Client: Which surface of the target does the binder cover?

Consultant: The target is a DUF1902 domain-containing protein from Desulfurobacteriaceae, and the antibody Fv covers a strand, parts of two helices and nearby loops. Any effect on binding described here comes from predicted structures, not from experiments.

Client: Here are the sequences, each chain numbered sequentially.

Target: MNRVELYAKDGTLIAGWDVDREVCNEFSSLTNEEIVFEVVNLLIINLKEETGMDFTPNIIISELSRVIVCGREIELEGGNPAH

Starting Fv: VH: QVQLVQSGAEVKKPGSSVKVSCKASGGSLRLFAVSWVRQAPGQGLEWMGWIFIYDGKTNYAQKFQGRVIITADESSNTAYMELNSLKSEDTAVYYCAKIGLYYGSSPQLSGAGAFEIWGQGTMVTVSS VL: DIVLTQTPLSLPVSLGDQASISCRSSQSLLNSKGNNYLHWYLQKPGQSPKLLIYKASNRASGVPDRFSGSGSGTDFTLKISRVEAEDLGVYFCSQFNPRSSATFGAGTKLELK

Computed backbone of the complex, before any changes:
């Protein structure tokens, strides 16, 4: 439950990580769009640190179909979070 | 689910080059790296290099530096491995593999992704 | 370069036996964020390798729970609690760090006595 997961359009898990309860509480006050942007930026920072690769948020978001954050499921249509 | 389909077997003469393709279907390779690994008959696995599809950055094993060229065509969802100046010891099955991104308790990708999906392999035979 | 040493290179078993395969790394595979970049693959005869265990102890999707991985740093173990016929083949450990390189162990052939 205290977890972030990002899924590609083909259903493949692209990325995921555990979060603590305080982080989940912070997400509960955010909109779906804010959550997606926040978790994608955390991923970008880690990708740069681990691999040296640079992404922009839009490149990653365009490949996503679904994001699960602390049990909250966010579906993305055309690269944008659904309501 | 992503599947990797490689080009067919090849017979080559010493001194020539080979280019093996690896096409993904069922999903995009854009956010992923593709690795090339070979296996000589009766031998173990040998990593050759990898490419990150989005920006085309490559990393080659020192043994193959200068002889291997790994490329990708993002629009066709295809990665390529070219090995030049072939020798008889380059006879092997050549695999492509999609690098998976798995991790644990921090907001990071593991970075040390496993080769989660492999192509069927391409036999390259180098003989006079 | 990181060298992975597998023991044994050949492991004769009877079906139903427990099997244990060791992989030792010349350098620690534990990164600063607590991840062990050590993976296990099975290659059955005439097939491509398939991922079994990633990051030392995590089973890949569809892998039966009779497979388990353990270890940290330089010493890693793959165990099979009850060997079945479909488990026969060559097991490889591998390290992969996207900033540097990948290497494979020499393989352990699991075969019937």
């Amino acid at each position: 439950m205290n977890r972030v997961e990002l899924y590609a359009k083909d259903g493949t898990l692209i990325a995921g990580w555990d979060v603590d309860r305080e982080v989940c509480n912070e997400f509960s006050s955010l909109t779906n769009e804010e959550i997606v942007f926040e978790v994608v930026n955390l991923l970008i920072i880690n990708l740069k640190e681990e691999t040296g690769m640079d992404f922009t948020p839009n490149i990653i978001i365009s490949e996503l179909s679904r994001v699960i954050v602390c049990g909250r499921e966010i579906e993305l249509e055309g690269g944008n979070p659904a309501h | 689910q992503v599947q990797l389909v490689q080009s067919g077997a090849e017979v080559k003469k010493p001194g020539s080059s080979v280019k093996v393709s690896c096409k993904a279907s069922g999903g995009s390779l854009r956010l992923f790296a593709v690795s090339w690994v070979r296996q000589a008959p009766g031998q173990g696995l040998e990593w050759m290099g990898w490419i990150f599809i989005y920006d085309g950055k490559t990393n080659y094993a020192q043994k193959f530096q200068g002889r291997v060229i790994i490329t990708a065509d993002e629009s066709s969802n295809t990665a390529y491995m070219e090995l030049n100046s072939l020798k008889s010891e380059d006879t092997a099955v050549y695999y492509c593999a999609k690098i998976g991104l798995y991790y644990g308790s921090s907001p990071q990708l593991s970075g040390a992704g496993a080769f989660e999906i492999w192509g069927q392999g391409t036999m390259v035979t180098v003989s006079s | 370069d990181i060298v992975l040493t597998q023991t044994p290179l050949s492991l004769p078993v009877s079906l139903g036996d427990q099997a244990s395969i060791s992989c030792r790394s010349s350098q620690s595979l534990l990164n600063s964020k607590g991840n062990n970049y050590l993976h296990w693959y099975l290659q059955k005869p005439g097939q491509s390798p398939k991922l079994l265990i990633y990051k030392a102890s995590n089973r890949a999707s569809g892998v039966p729970d009779r497979f388990s991985g353990s270890g940290s740093g330089t010493d890693f173990t793959l165990k099979i609690s009850r060997v079945e016929a479909e488990d026969l083949g060559v097991y490889f450990c591998s390290q992969f760090n996207p900033r540097s390189s990948a290497t494979f162990g020499a393989g352990t052939k699991l075969e019937l006595k």

What does light-chain P98F do?

Consultant: The proline rests against target T51. The modelled interface improves, and this variant becomes the reference. Phenylalanine keeps the same partner, probably covering it with more nonpolar surface.

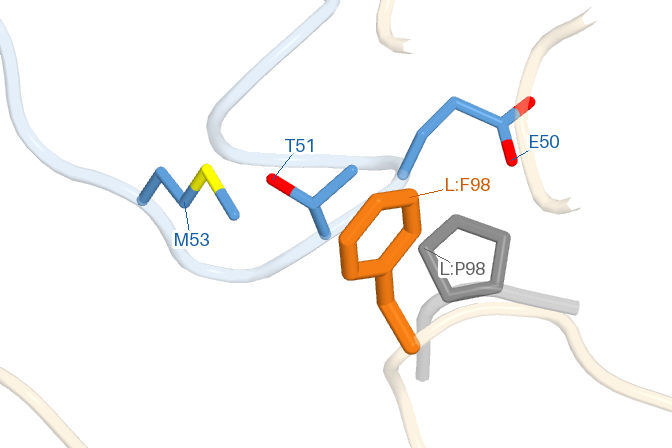
Light-chain P98F near target E50, T51 and M53, with the old side chain gray, the new orange and the target blue. Only one of the repeated predictions is pictured each time, with dashes for its possible hydrogen bonds; the description keeps to bonds found in a majority of the models.

Client: What about heavy-chain S28R with light-chain F98W?

Consultant: The serine grazes target D10 and E63, while the phenylalanine lies on T51. The modelled interface holds steady, so the reference stays. Both replacements repeat those contacts, suggesting that extra size adds little.

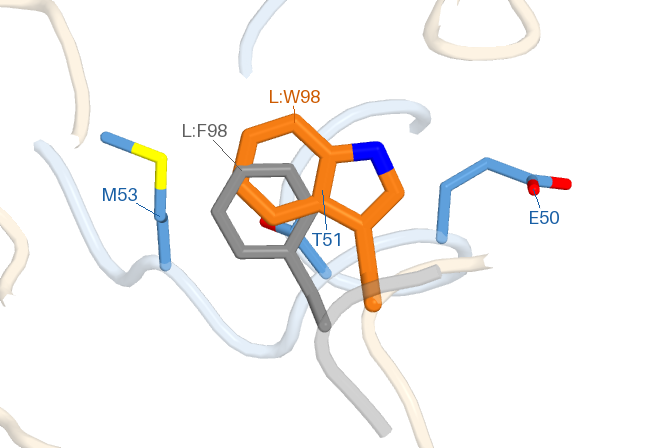
Light-chain F98W beside target E50, T51 and M53.

Client: And heavy-chain L101P with S106G?

Consultant: The leucine only brushes target I14 and L47, and the serine D18. The modelled interface improves greatly, and both are carried forward. Proline packs against target L13 and I14, and glycine makes a backbone-to-backbone hydrogen bond with D18. Heavy-chain S28 and F32 gain contacts too. Proline's stiffness and glycine's freedom may fit CDR-H3 to the strand, though their contributions cannot be separated.

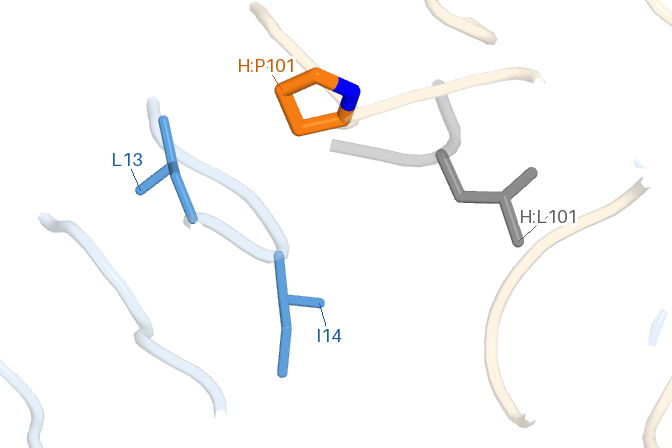
Heavy-chain L101P by target L13 and I14, with the old binder laid onto the new pose.

Client: How do heavy-chain Y102R and G111Y fare?

Consultant: The tyrosine pairs its backbone with target I14 and G16 and packs against A15 and L47; the glycine skims E50. The modelled interface deteriorates sharply. The new tyrosine reaches target L47, E50 and T51, but arginine merely grazes L13 and I14. Losing the strand pairing may outweigh the added packing.

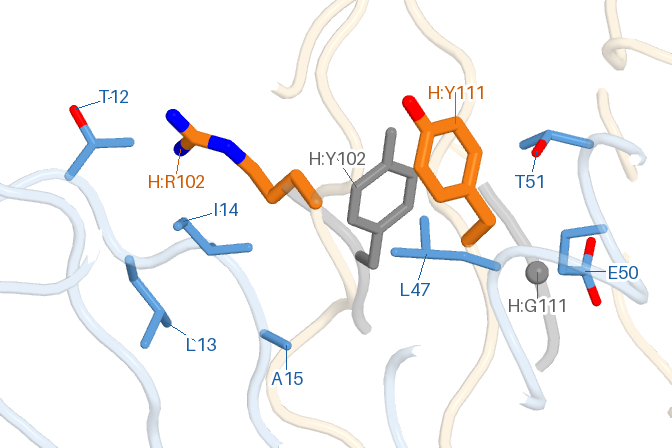
Heavy-chain Y102R and G111Y amid target I14, A15, L47, E50 and T51.

Client: Suppose heavy-chain F52W and Y54W go in together.

Consultant: The phenylalanine touches target T51 and M53, the tyrosine F55 and I59. Here the modelled interface deteriorates. Each tryptophan keeps those partners and adds one, so the contacts leave the decline unexplained.

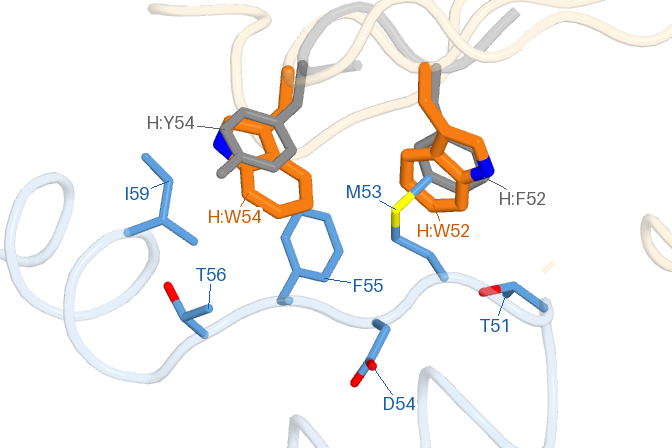
Heavy-chain F52W and Y54W near target T51, M53, F55 and I59.

Client: What of heavy-chain S28L with Y102F?

Consultant: The serine now hydrogen-bonds to target D10 and E63, and the tyrosine holds the strand and L47. The modelled interface deteriorates badly. Leucine loses both of serine's bonds, while phenylalanine keeps target I14 and L47 but lets go of A15 and G16. Either loss could matter.

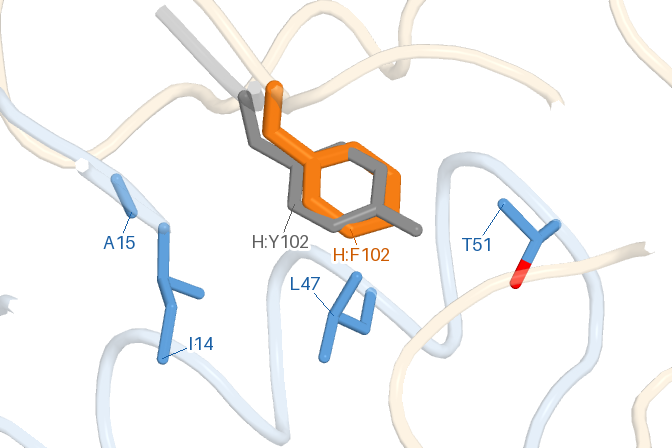
Heavy-chain Y102F with target I14, A15, L47 and T51.

Client: And heavy-chain Y102K alone?

Consultant: It replaces the ring lying on target A15 and L47. A large deterioration of the modelled interface follows, and the binder cannot be placed reliably. A flexible, charged side chain probably suits that nonpolar patch poorly.

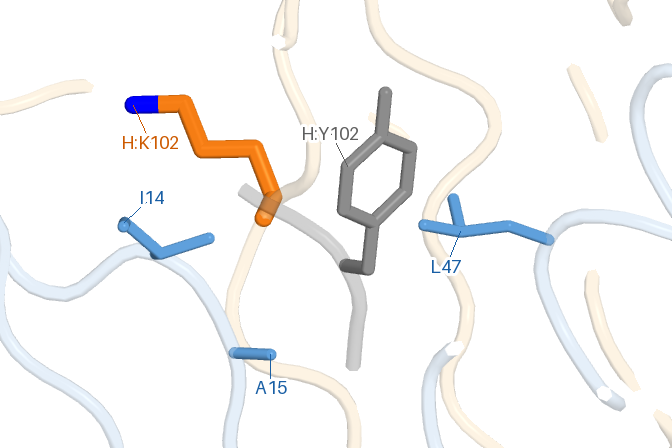
Heavy-chain Y102K near target I14, A15 and L47.

Client: What happens with heavy-chain R30H and F32V?

Consultant: The arginine forms a salt bridge with target E63, and the phenylalanine leans on I14. The modelled interface deteriorates markedly. Histidine hydrogen-bonds to E63 without the salt bridge, and valine finds no lasting contact. Charge and reach may both count.

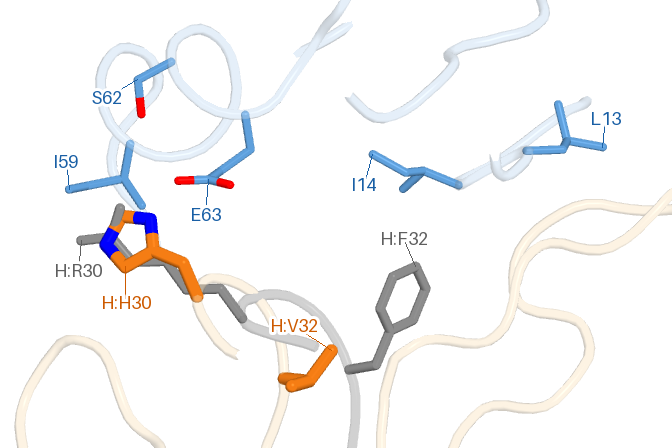
Heavy-chain R30H and F32V near target I14, I59 and E63.

Client: How about heavy-chain G27K with F32M?

Consultant: The glycine just reaches target D10, and the phenylalanine again sits on I14. The modelled interface deteriorates severely, leaving no trustworthy pose. Losing either glycine's flexibility or the aromatic ring might unsettle CDR-H1.

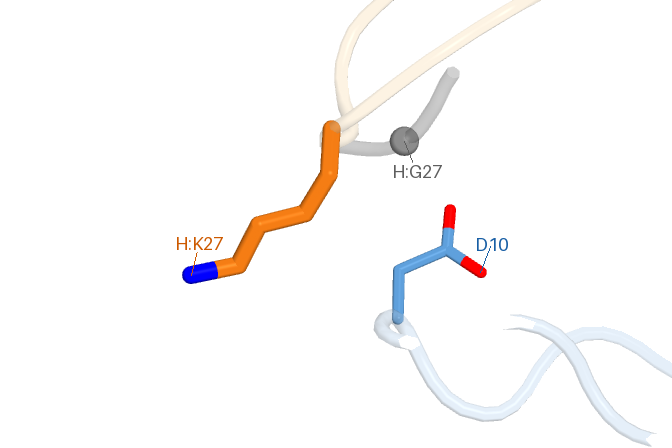
Heavy-chain G27K beside target D10.

Client: What does heavy-chain S28R do by itself?

Consultant: Serine bonds to target D10 through its backbone, and also to E63. The modelled interface is essentially unchanged, and the serine stays. Arginine keeps the first bond and drops the second, which suggests that one is dispensable.

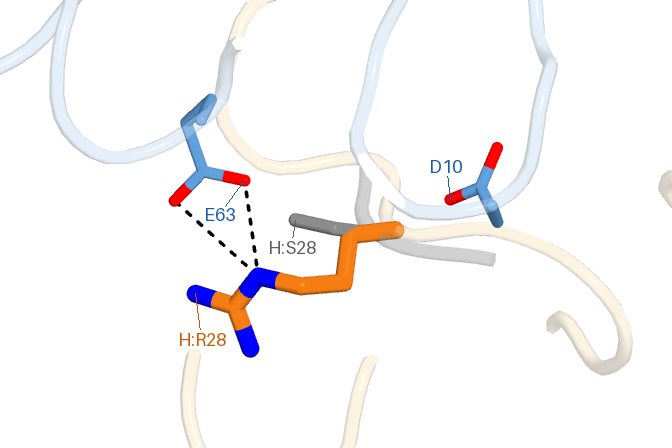
Heavy-chain S28R near target D10 and E63.

Client: And heavy-chain Q108V?

Consultant: The glutamine hardly meets target W17. The modelled interface neither improves nor deteriorates, so the reference stands. Valine only skims target W17, D18 and N46, as might be expected at a peripheral position.

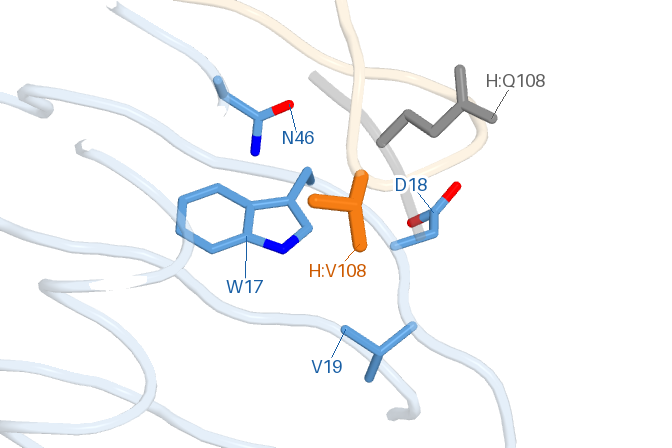
Heavy-chain Q108V beside target W17, D18 and N46.

Client: What about heavy-chain Y102F on its own?

Consultant: It removes just the hydroxyl from the residue paired with target I14 and G16. The modelled interface deteriorates, though less than with heavy-chain S28L included. The ring still packs on target A15 and L47, but the backbone bonds disappear. The hydroxyl may help position the loop indirectly.

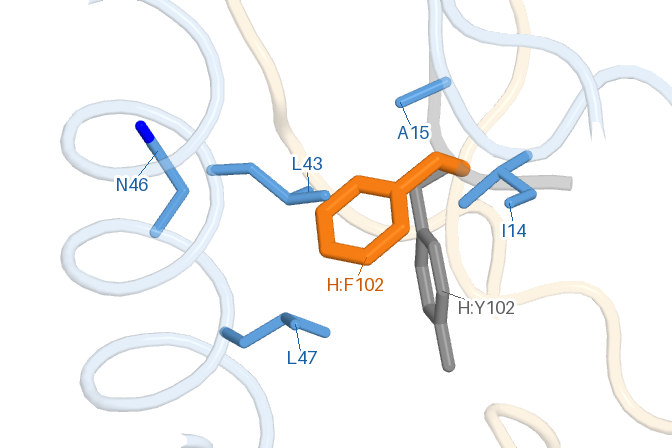
Heavy-chain Y102F among target I14, A15, L43, N46 and L47.

Client: Take heavy-chain Y102R with G104D.

Consultant: Both original residues bond backbone to backbone with target G16, the tyrosine also with I14. The modelled interface deteriorates steeply, and no dependable pose emerges. Two charged side chains plausibly disrupt the close approach to the strand.

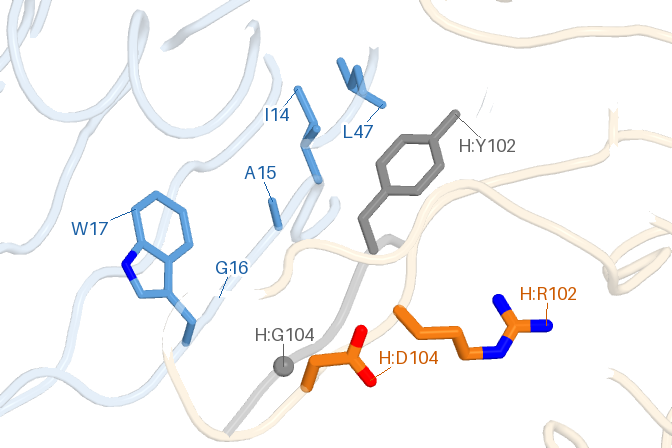
Heavy-chain Y102R and G104D along target I14, A15, G16 and W17.

Client: And heavy-chain Y102I with Y103F?

Consultant: The first tyrosine pairs with the target strand, and the second rests on L13. This variant's modelled interface deteriorates. The pose shifts, putting isoleucine against target I14, L47 and F55 and phenylalanine against I14. New backbone bonds form farther along the loop, but apparently do not compensate for the original pairing.

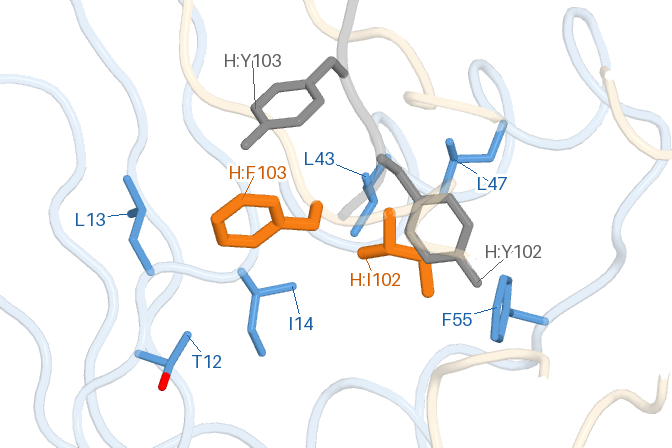
Heavy-chain Y102I and Y103F near target L13, I14, L47 and F55, with the old binder laid onto the new pose.

Client: What comes of heavy-chain S28D with light-chain R99Y?

Consultant: The serine bonds to target D10 and E63, the arginine to the backbone of E49. The pair makes the modelled interface deteriorate. Tyrosine keeps the E49 bond and packs on E50, but aspartate brings negative charge close to E63, and light-chain K33 loses its salt bridge with target E50. Poorer charge matching is a likely cause.

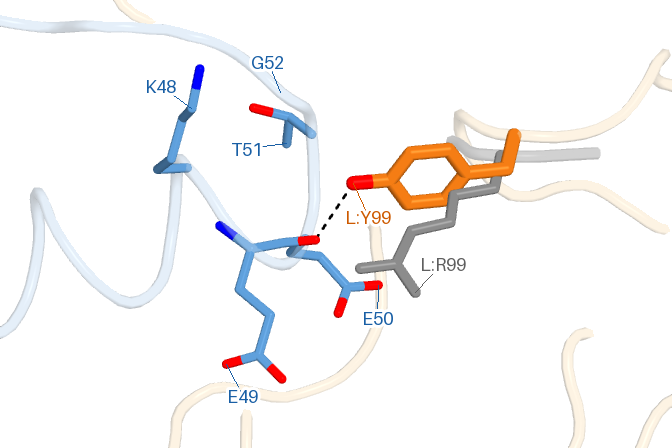
Light-chain R99Y near target K48, E49, E50 and T51.

Client: How does heavy-chain Y54W do alone?

Consultant: The tyrosine lies against target F55 and I59. The modelled interface deteriorates. Tryptophan adds target M53 and D54, so lost contacts are not the explanation; the larger ring may fit awkwardly.

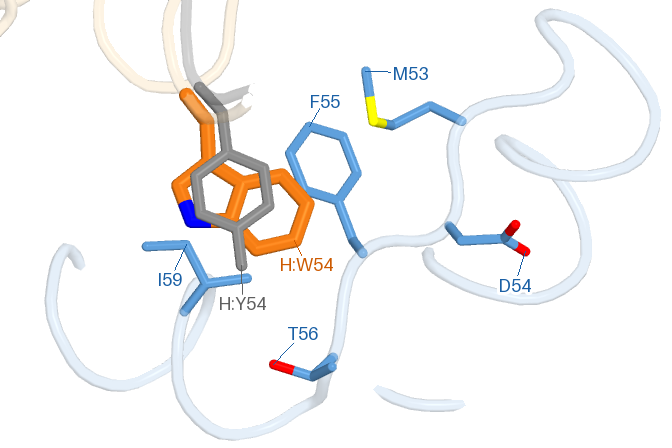
Heavy-chain Y54W by target M53, D54, F55 and I59.

Client: What about heavy-chain Y103D with G111I?

Consultant: The tyrosine rests on target L13, and the glycine has only a glancing contact with E50. The modelled interface improves, making this the reference. Aspartate keeps L13 and forms a salt bridge with target R3. Isoleucine packs against target N46, L47 and E50, and its backbone bonds to E50. Charge pairing and filling space beside the helix could both contribute.

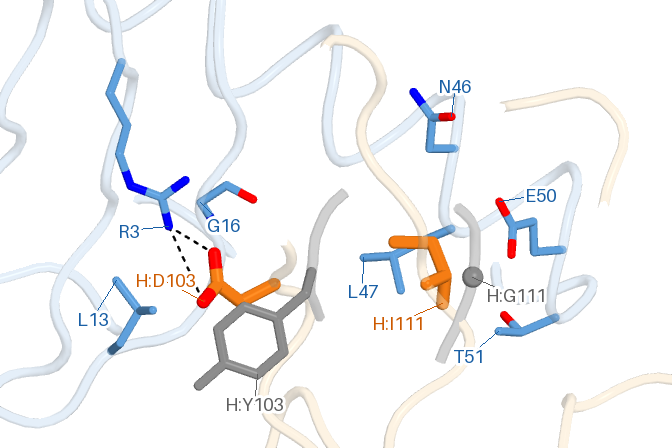
Heavy-chain Y103D and G111I with target R3, L13, N46, L47 and E50.

Client: And heavy-chain Y102K with D103G?

Consultant: The tyrosine holds the target strand and L47, while the aspartate engages R3 and L13. The modelled interface deteriorates drastically, with no credible pose. The lysine did this alone earlier, so the cost of losing the salt bridge is unclear.

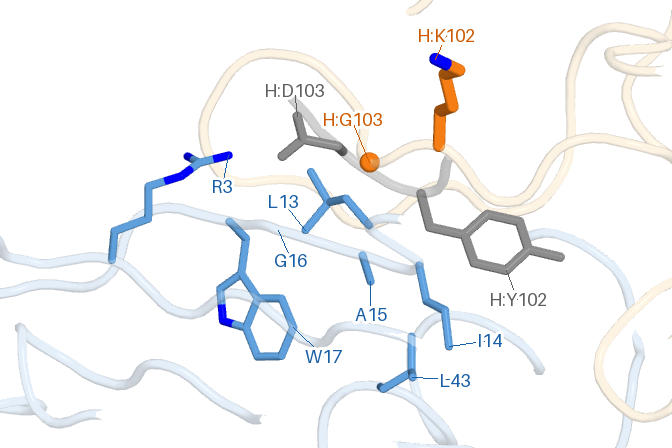
Heavy-chain Y102K and D103G near target R3, L13, I14 and G16.

Client: Which design is best overall?

Consultant: The one combining light-chain P98F with heavy-chain L101P, Y103D, S106G and G111I. Its interface is confidently predicted and far better than the starting model's.

Final Fv: VH: QVQLVQSGAEVKKPGSSVKVSCKASGGSLRLFAVSWVRQAPGQGLEWMGWIFIYDGKTNYAQKFQGRVIITADESSNTAYMELNSLKSEDTAVYYCAKIGPYDGSGPQLSIAGAFEIWGQGTMVTVSS VL: DIVLTQTPLSLPVSLGDQASISCRSSQSLLNSKGNNYLHWYLQKPGQSPKLLIYKASNRASGVPDRFSGSGSGTDFTLKISRVEAEDLGVYFCSQFNFRSSATFGAGTKLELK

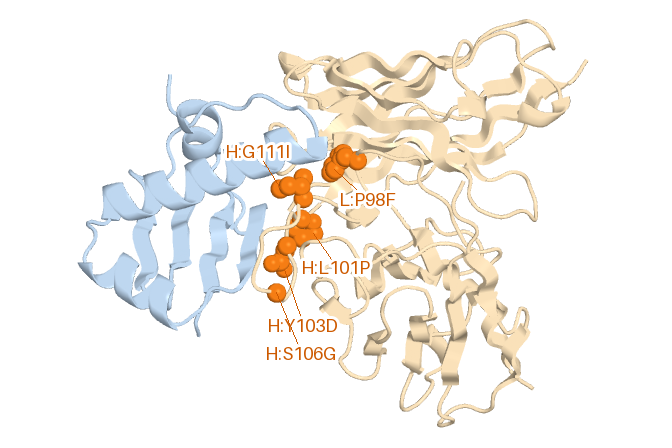
The final complex, with the target pale blue, the binder pale orange and side chains that differ from the start as orange spheres.

Client: So what does this target want from a binder?

Consultant: The predictions favor a CDR-H3 whose backbone pairs with target I14, G16 and D18. Heavy-chain Y102 is central, since every variant replacing it fares worse, especially with lysine or arginine. Around it, the favored heavy-chain residues are proline at 101 with glycine at 106, and aspartate at 103, facing target R3, with isoleucine at 111 against the helix. Each pair is supported only as a pair.

Elsewhere they favor an aromatic at light-chain 98 over target T51, and keeping heavy-chain F32 on target I14 and heavy-chain Y54 on target F55 and I59. Heavy-chain R30 and light-chain K33 supply positive charge for the acidic helices. Avoid tryptophan at heavy-chain 54 and, more tentatively, negative charge beside target E63. Extra contacts alone do not ensure a better modelled interface.